# Reshaping a minibinder for a HEPN domain protein

The target is a HEPN domain-containing protein from the TACK group: MDAFKVLEDARRILSRAFEELRESVKSGDALRVRDACEKGWLATVKAVDALLLNYGFEESKTHIDRRRKLRDLSRKVREVAELGIYDRVEARRSTLHSDGFHSGILTHEEVEEELRKVKKLIEDIEKLIKRT

The starting binder has 79 residues: MLSEEEKEKAARLVIELAKERGAEIDPLREEEYREFVSESDDKRLILAMGVMQFLNEHELLDGEDIERIVDRLLEIARQ

In silico complex, binder last:
């Protein structure tokens, strides 16, 4: 699997998250807000998968396994640690997956802010992949 | 008000559908979902959240609208 193709999947999913959020404003459909949050989290997960693939890790089947691999990578690769990738990913899980998707307590503005953080994360991961 | 039995039936329907479509469900994600289910009193929302989490996360919608899947699961749950 090509790491750039997996990262493009992350971009596609994030684009769908922004679309769902925009549609939620038009329709007033609260489920679309939750869907935007979940898609934002999935985009984060795919971006981490791309990064891990780039560094030779096998596909992760569980979130625990992915998290452990990302922690290991952060200990081995200075730039991954310096960019705070691990902490940023865990923050997105807490905000997008837990608060936004599971609990439904984020406003539209808060979701948009979180999705922009995912966009920046993907950009930083792309730079890391291109350097290698 | 939904009984615990009704909540469990709805959650099982979504999880079983996801497994039928090839999902490998993360036990921690299932636990989080079941906690949401226990706090919910809305069967449609239980199904919709499960579809979003277990089918959408695994890209297993197979071209179907979430609402169509939820409507079908609601019909099964009434039987």
């Amino acid at each position: 699997m090509d790491a750039f193709k997996v990262l493009e999947d992350a971009r596609r999913i994030l684009s769908r998250a922004f679309e769902e959020l925009r549609e939620s404003v038009k329709s007033g459909d609260a489920l679309r807000v939750r869907d935007a949050c979940e898609k934002g989290w999935l985009a984060t997960v795919k971006a981490v998968d791309a990064l891990l693939l780039n560094y030779g890790f096998e596909e992760s089947k569980t979130h625990i396994d992915r998290r452990r691999k990302l922690r290991d990578l952060s200990r081995k690769v200075r730039e991954v640690a310096e960019l705070g990738i691990y902490d940023r990913v865990e923050a997105r899980r807490s905000t997008l997956h837990s608060d936004g998707f599971h609990s439904g307590i984020l406003t539209h503005e808060e979701v948009e802010e979180e999705l922009r953080k995912v966009k920046k994360l993907i950009e930083d991961i792309e730079k890391l992949i291109k350097r290698t | 008000m939904l009984s615990e039995e009704e909540k469990e039936k709805a959650a099982r329907l979504v999880i079983e559908l996801a497994k039928e479509r090839g999902a490998e469900i993360d036990p921690l994600r299932e636990e989080e979902y079941r906690e949401f289910v226990s706090e919910s009193d809305d069967k449609r929302l239980i199904l919709a959240m499960g579809v979003m989490q277990f089918l959408n996360e695994h890209e297993l919608l197979d071209g179907e609208d979430i609402e169509r899947i939820v409507d079908r699961l609601l019909e099964i749950a009434r039987q």

The site is mostly helical. The target's L31, R34, D35 and F101 meet binder helix 3, its H63, I64, H97 and H102 meet helix 2, and binder loops reach its R12, L42 and T62.

All structures and outcomes here come from computation, not measurement. Each trial makes swaps in the parent, the best binder so far.

## Trial 1: M52Y+Q53R

Would M52Y+Q53R make the binder better?

Result: Probably not; predicted binding is worse. In the parent, M52 and Q53 both lie against the target's F101, and M52 also touches its D35. The variant has no reliable pose, perhaps because larger side chains crowd this patch.

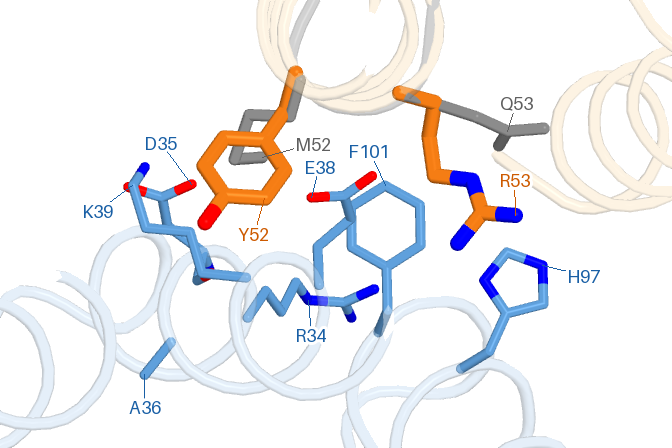
M52Y+Q53R on the parent's pose near the target's D35 and F101, with old side chains gray, new ones orange and target residues blue. In every panel, a dashed line is a polar contact in that particular model; some don't hold up in repeat predictions, and the text doesn't count them.

## Trial 2: E57R+E59R

Should the E57R+E59R variant bind worse than the parent?

Result: Yes, it is predicted to, and it cannot be placed with confidence. Arginine at 57 could relieve repulsion from the target's E38, but replaces a hydrogen bond partner of its H63. E59R turns a salt bridge with the target's R12 into a possible repulsion.

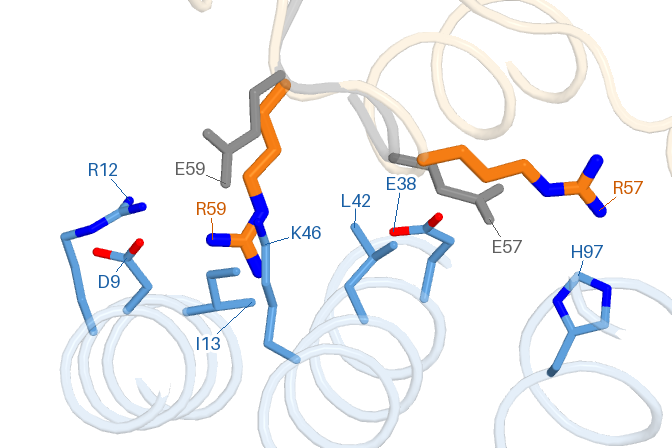
E57R+E59R on the parent's pose near the target's R12, E38 and L42.

## Trial 3: D26P+M49L

After D26P+M49L, how well does the binder bind?

Result: Less well, by prediction, with no dependable pose. D26 hydrogen-bonds to the backbone of the target's H63, which a proline side chain cannot do. Leucine may also fall short of the target's R34 and F101, where M49 rests.

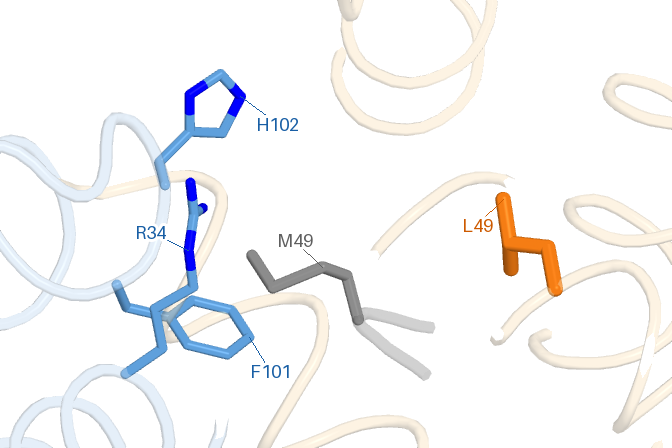
M49L on the parent's pose near the target's R34, F101 and H102.

## Trial 4: E24K+M52L

Is E24K+M52L neutral for binding?

Result: No, it is predicted to be detrimental, and the pose is uncertain. E24 has no lasting target contact, so suspicion falls on leucine's fit against the target's D35 and F101, though the charge reversal could also matter.

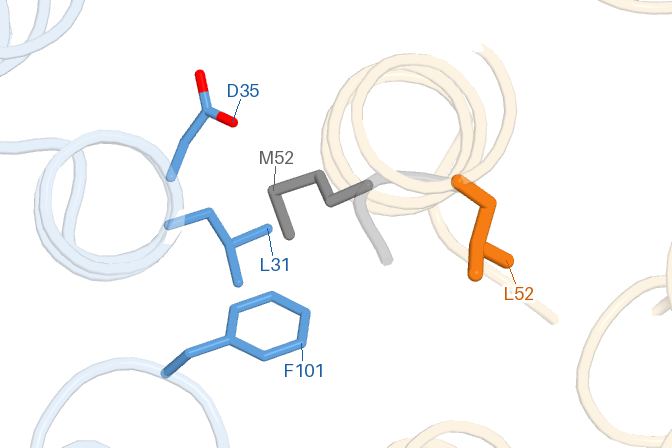
M52L near the target's L31, D35 and F101.

## Trial 5: E32D+M52I

Is E32D+M52I tolerated without loss of affinity?

Result: No, predicted affinity falls, and no clear pose emerges. Aspartate is one carbon shorter than E32 and may miss its hydrogen bond to the target's H97. Isoleucine simultaneously reshapes the contact with the target's F101, so the blame cannot be assigned.

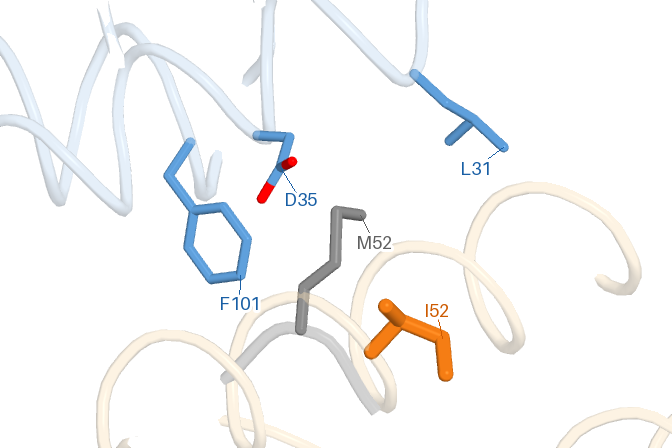
M52I on the parent's pose near the target's L31, D35 and F101.

## Trial 6: R29Y+M52I

Would R29Y+M52I tighten or loosen the grip on the target?

Result: Tighten it greatly, the prediction says. Like the arginine, Y29 lies against the target's H63 and H97, but it hydrogen-bonds to the target's W41 instead of H97. I52 keeps methionine's contacts and adds the target's L31 and E38.

An aromatic ring and a compact branched side chain plausibly fill these surfaces better, though neither swap is tested alone. Isoleucine at 52 is evidently workable with this partner. Both swaps enter the parent.

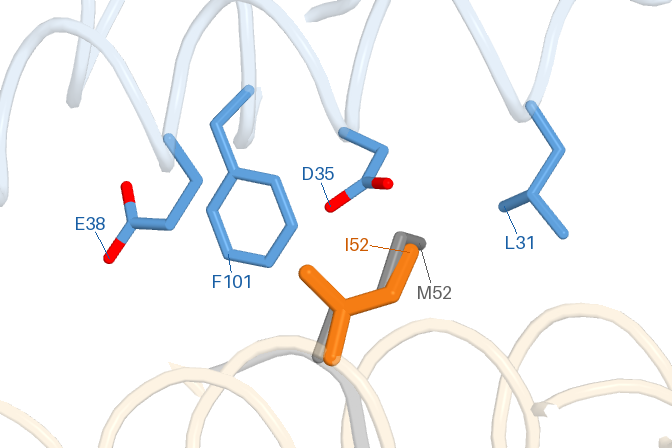
M52I near the target's L31, D35, E38 and F101.

## Trial 7: H58P+D65E

Would H58P+D65E make the binder better?

Result: Probably yes; predicted binding is far better. Neither position holds a steady target contact before or after, but the neighbors change. Binder L60 now settles on the target's I13 and R16, and the backbone of binder L61 hydrogen-bonds to the target's K39. Binder E57 no longer sits by the like-charged target E38, while binder E59 loses its salt bridge to the target's R12.

Proline may stiffen the loop into a useful shape, although D65E could contribute. Both swaps are carried forward.

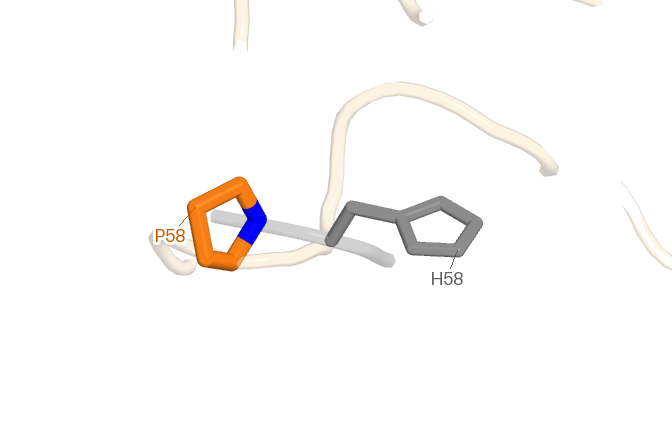
H58P, with no target residue near enough to draw.

## Trial 8: Y29R+L60I

Should the Y29R+L60I variant bind worse than the parent?

Result: Yes, far worse by prediction, without a trustworthy pose. The swaps remove a tyrosine that now hydrogen-bonds to the target's W41 and H63, and reshape a leucine resting on its I13, R16 and K39. Either could be costly.

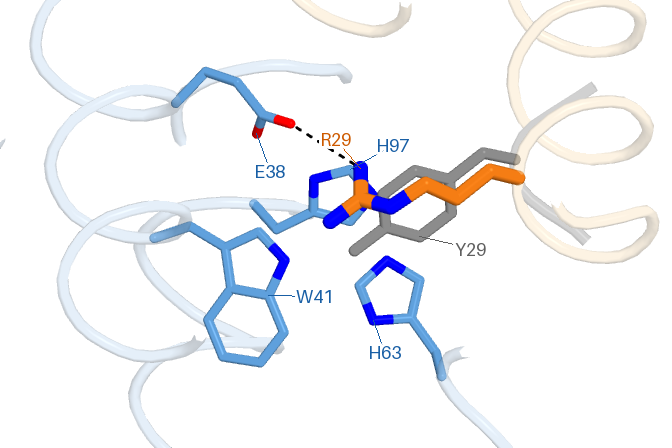
Y29R near the target's W41, H63 and H97.

## Trial 9: I52Y+G63E

After I52Y+G63E, how well does the binder bind?

Result: Much less well, as modelled. Y52 loses isoleucine's contact with the target's E38. Where glycine only grazed the target, E63 forms salt bridges with its R16 and R32 but approaches its acidic E20 and D35. Binder L60 leaves the target's I13 and R16, and binder L61 loses its backbone hydrogen bond, suggesting that added bulk dislodges the loop.

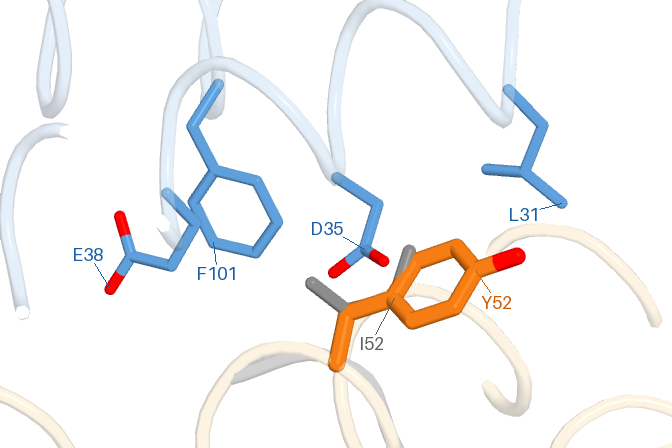
I52Y near the target's L31, D35, E38 and F101.

## Trial 10: F36Q+I52K

Is F36Q+I52K neutral for binding?

Result: No, it is predicted to be very detrimental, and placement is unreliable. F36 only brushes the target but may support the binder's fold. Lysine might seem suited to the target's D35 and E38, yet I52 also covers its L31 and F101, where burying a charge would be expensive.

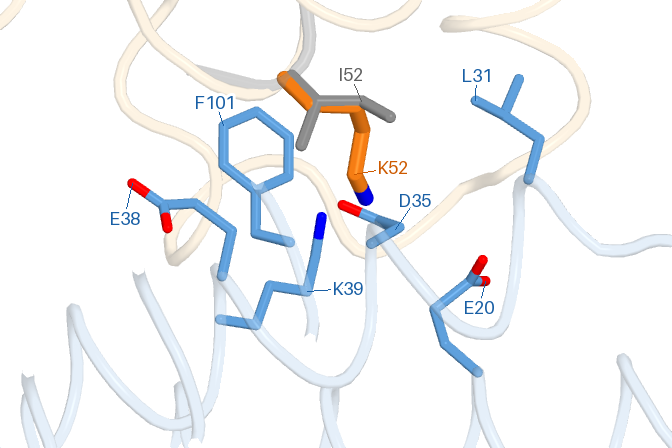
I52K on the parent's pose near the target's L31, D35, E38 and F101.

## Trial 11: L61R+G63D

Is L61R+G63D tolerated without loss of affinity?

Result: No, predicted affinity drops sharply, with no convincing pose. L61 binds the target's K39 through its backbone, so arginine might disturb the loop's shape or repel that lysine. Aspartate at 63 adds bulk and charge near the target's E20.

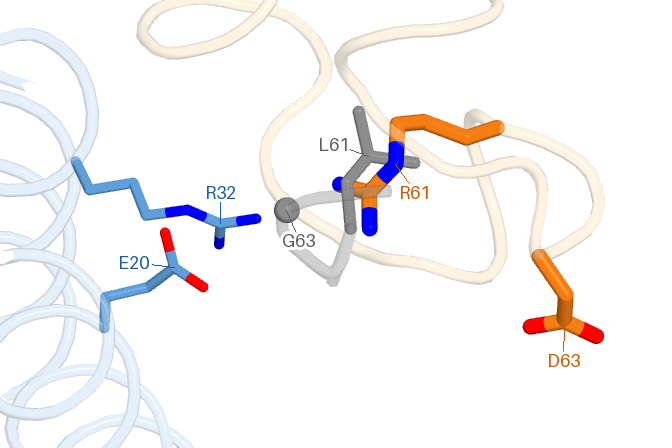
L61R+G63D on the parent's pose near the target's E20 and R32.

## Trial 12: L28F+E32L

Would L28F+E32L tighten or loosen the grip on the target?

Result: It is predicted to loosen it. F28 trades a faint touch on the target's I64 for contact with its H63 and R93. L32 meets the target's H102 but gives up the hydrogen bond to its H97. Binder D26 also loses its packing, and Y29 its hydrogen bond, with the target's H63. The new nonpolar contacts apparently fail to compensate.

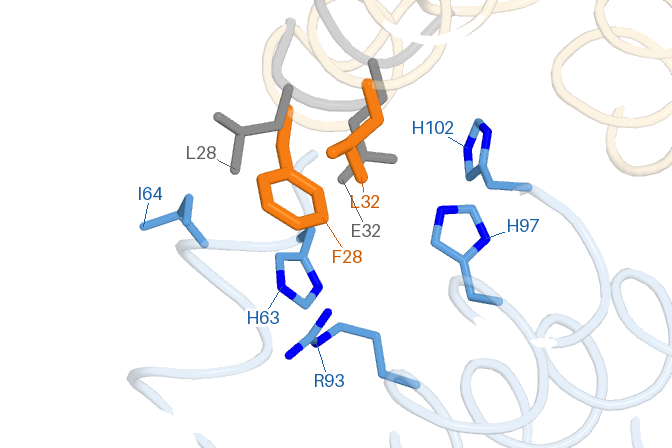
L28F+E32L near the target's H63, R93, H97 and H102.

## Trial 13: D26R+E57H

Would D26R+E57H make the binder better?

Result: Probably not; predicted binding is far worse, and the pose is unresolved. D26 fits against the target's T62 and hydrogen-bonds to its H63 backbone, a role that a long, positive arginine is unlikely to fill. Histidine also replaces the glutamate resting on the target's L42.

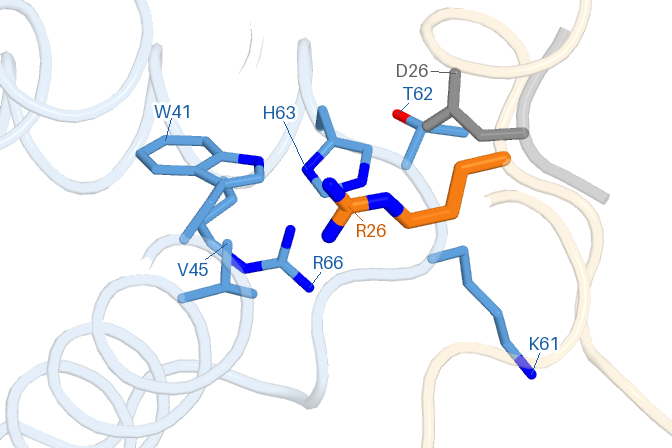
D26R on the parent's pose near the target's T62, H63 and R66.

## Trial 14: M49W+Q53L

Should the M49W+Q53L variant bind worse than the parent?

Result: Yes, it is expected to bind far worse. W49 keeps the target's R34 and F101, L53 stays on that F101, and both W49 and binder E32 gain hydrogen bonds to the target's H102. These contacts do not explain the decline.

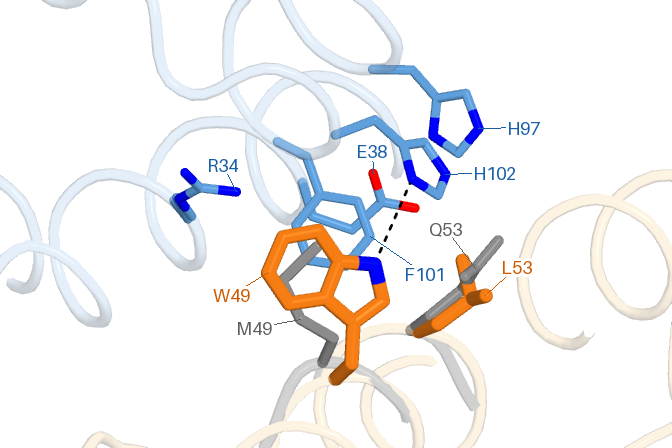
M49W+Q53L near the target's R34, F101 and H102.

## Trial 15: I52V+E67Y

After I52V+E67Y, how well does the binder bind?

Result: About as well as before, by prediction. The smaller V52 loses the target's L31 but keeps its D35, E38 and F101. Y67 reaches that L31 and replaces repulsion from the target's D29 with a hydrogen bond. Gain and loss may cancel, and the parent stays unchanged.

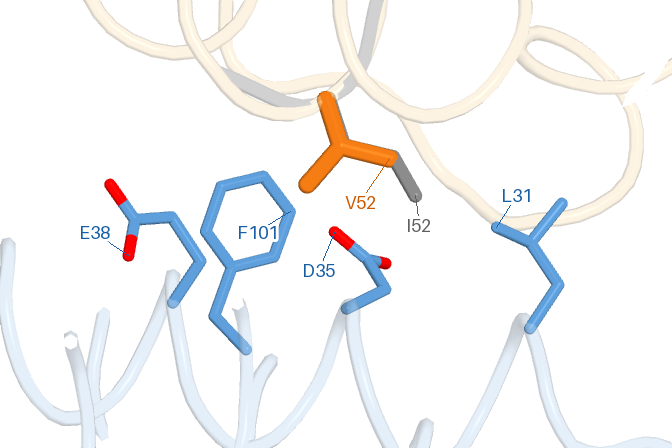
I52V near the target's L31, D35, E38 and F101.

## Trial 16: Q53A+I66T

Is Q53A+I66T neutral for binding?

Result: No, it is predicted to be highly detrimental, and the binder sits differently. A53 gives up glutamine's contact with the target's F101 and only skims its D35 and K39. T66 loses isoleucine's light touch on those two residues. Trimming these side chains may remove support for the original pose.

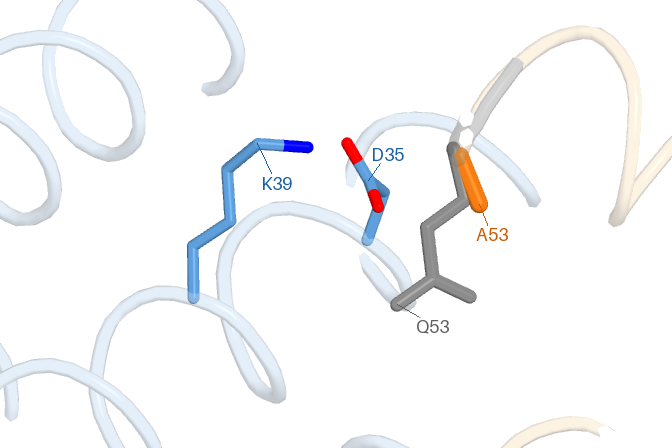
Q53A near the target's D35 and K39, with the parent laid onto the new pose.

## Trial 17: F36A+L45V

Is F36A+L45V tolerated without loss of affinity?

Result: No, predicted affinity is lower. Both positions touch the target only lightly, before and after. However, binder M49 loses the target's R34 and binder I52 loses its L31, suggesting that the larger side chains help position helix 3.

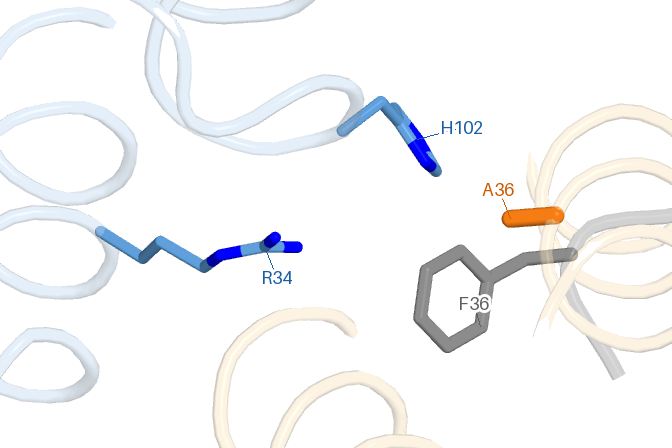
F36A near the target's R34 and H102.

## Trial 18: D26L+Y29S

Would D26L+Y29S tighten or loosen the grip on the target?

Result: Loosen it greatly, according to the prediction, leaving no credible pose. Leucine cannot reproduce aspartate's hydrogen bond to the target's H63 backbone, and serine is probably too short to span the target's W41, H63 and H97 as tyrosine does.

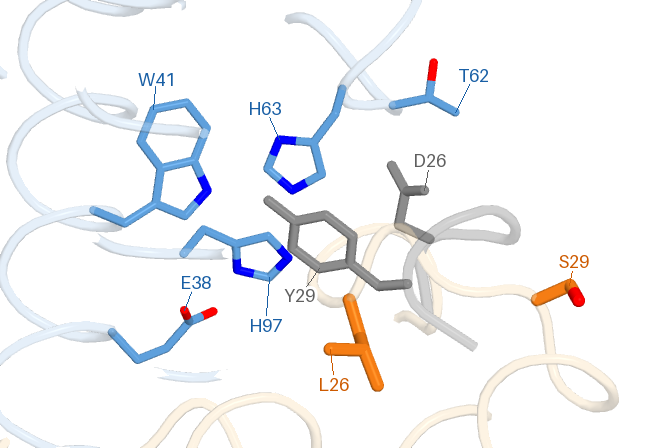
D26L+Y29S on the parent's pose near the target's W41, T62, H63 and H97.

## The best design

The best design carries R29Y+M52I+H58P+D65E. It has a confident modelled interface and is predicted to bind far better than the start.

Its sequence is: MLSEEEKEKAARLVIELAKERGAEIDPLYEEEYREFVSESDDKRLILAMGVIQFLNEPELLDGEEIERIVDRLLEIARQ

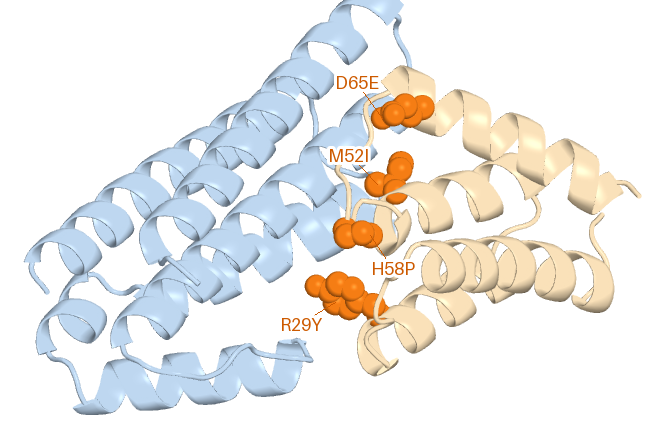
The final complex, with the target pale blue, the binder pale orange and changed side chains as orange spheres.

## What this target wants

Because swaps come in pairs, preferences at single positions are inferences. Around the target's W41, H63 and H97, the predictions favor a binder with a short hydrogen bond acceptor at 26, an aromatic ring with a hydroxyl at 29 and a glutamate's reach at 32.

Against the target's L31, D35 and F101, they favor a compact, branched nonpolar residue at binder position 52, flanked by M49 and Q53. Isoleucine suits it, and valine holds level when paired with Y67.

They also favor a binder loop, here accompanied by P58 and E65, that lays L60 on the target's I13 and R16 and offers the L61 backbone to its K39.

In the binder, the predictions argue against bulky aromatics at 49 or 52, charge at 52, acidic replacements for G63, and trimming supporting residues such as F36 and L45. Extra salt bridges or hydrogen bonds do not by themselves bring better predicted binding.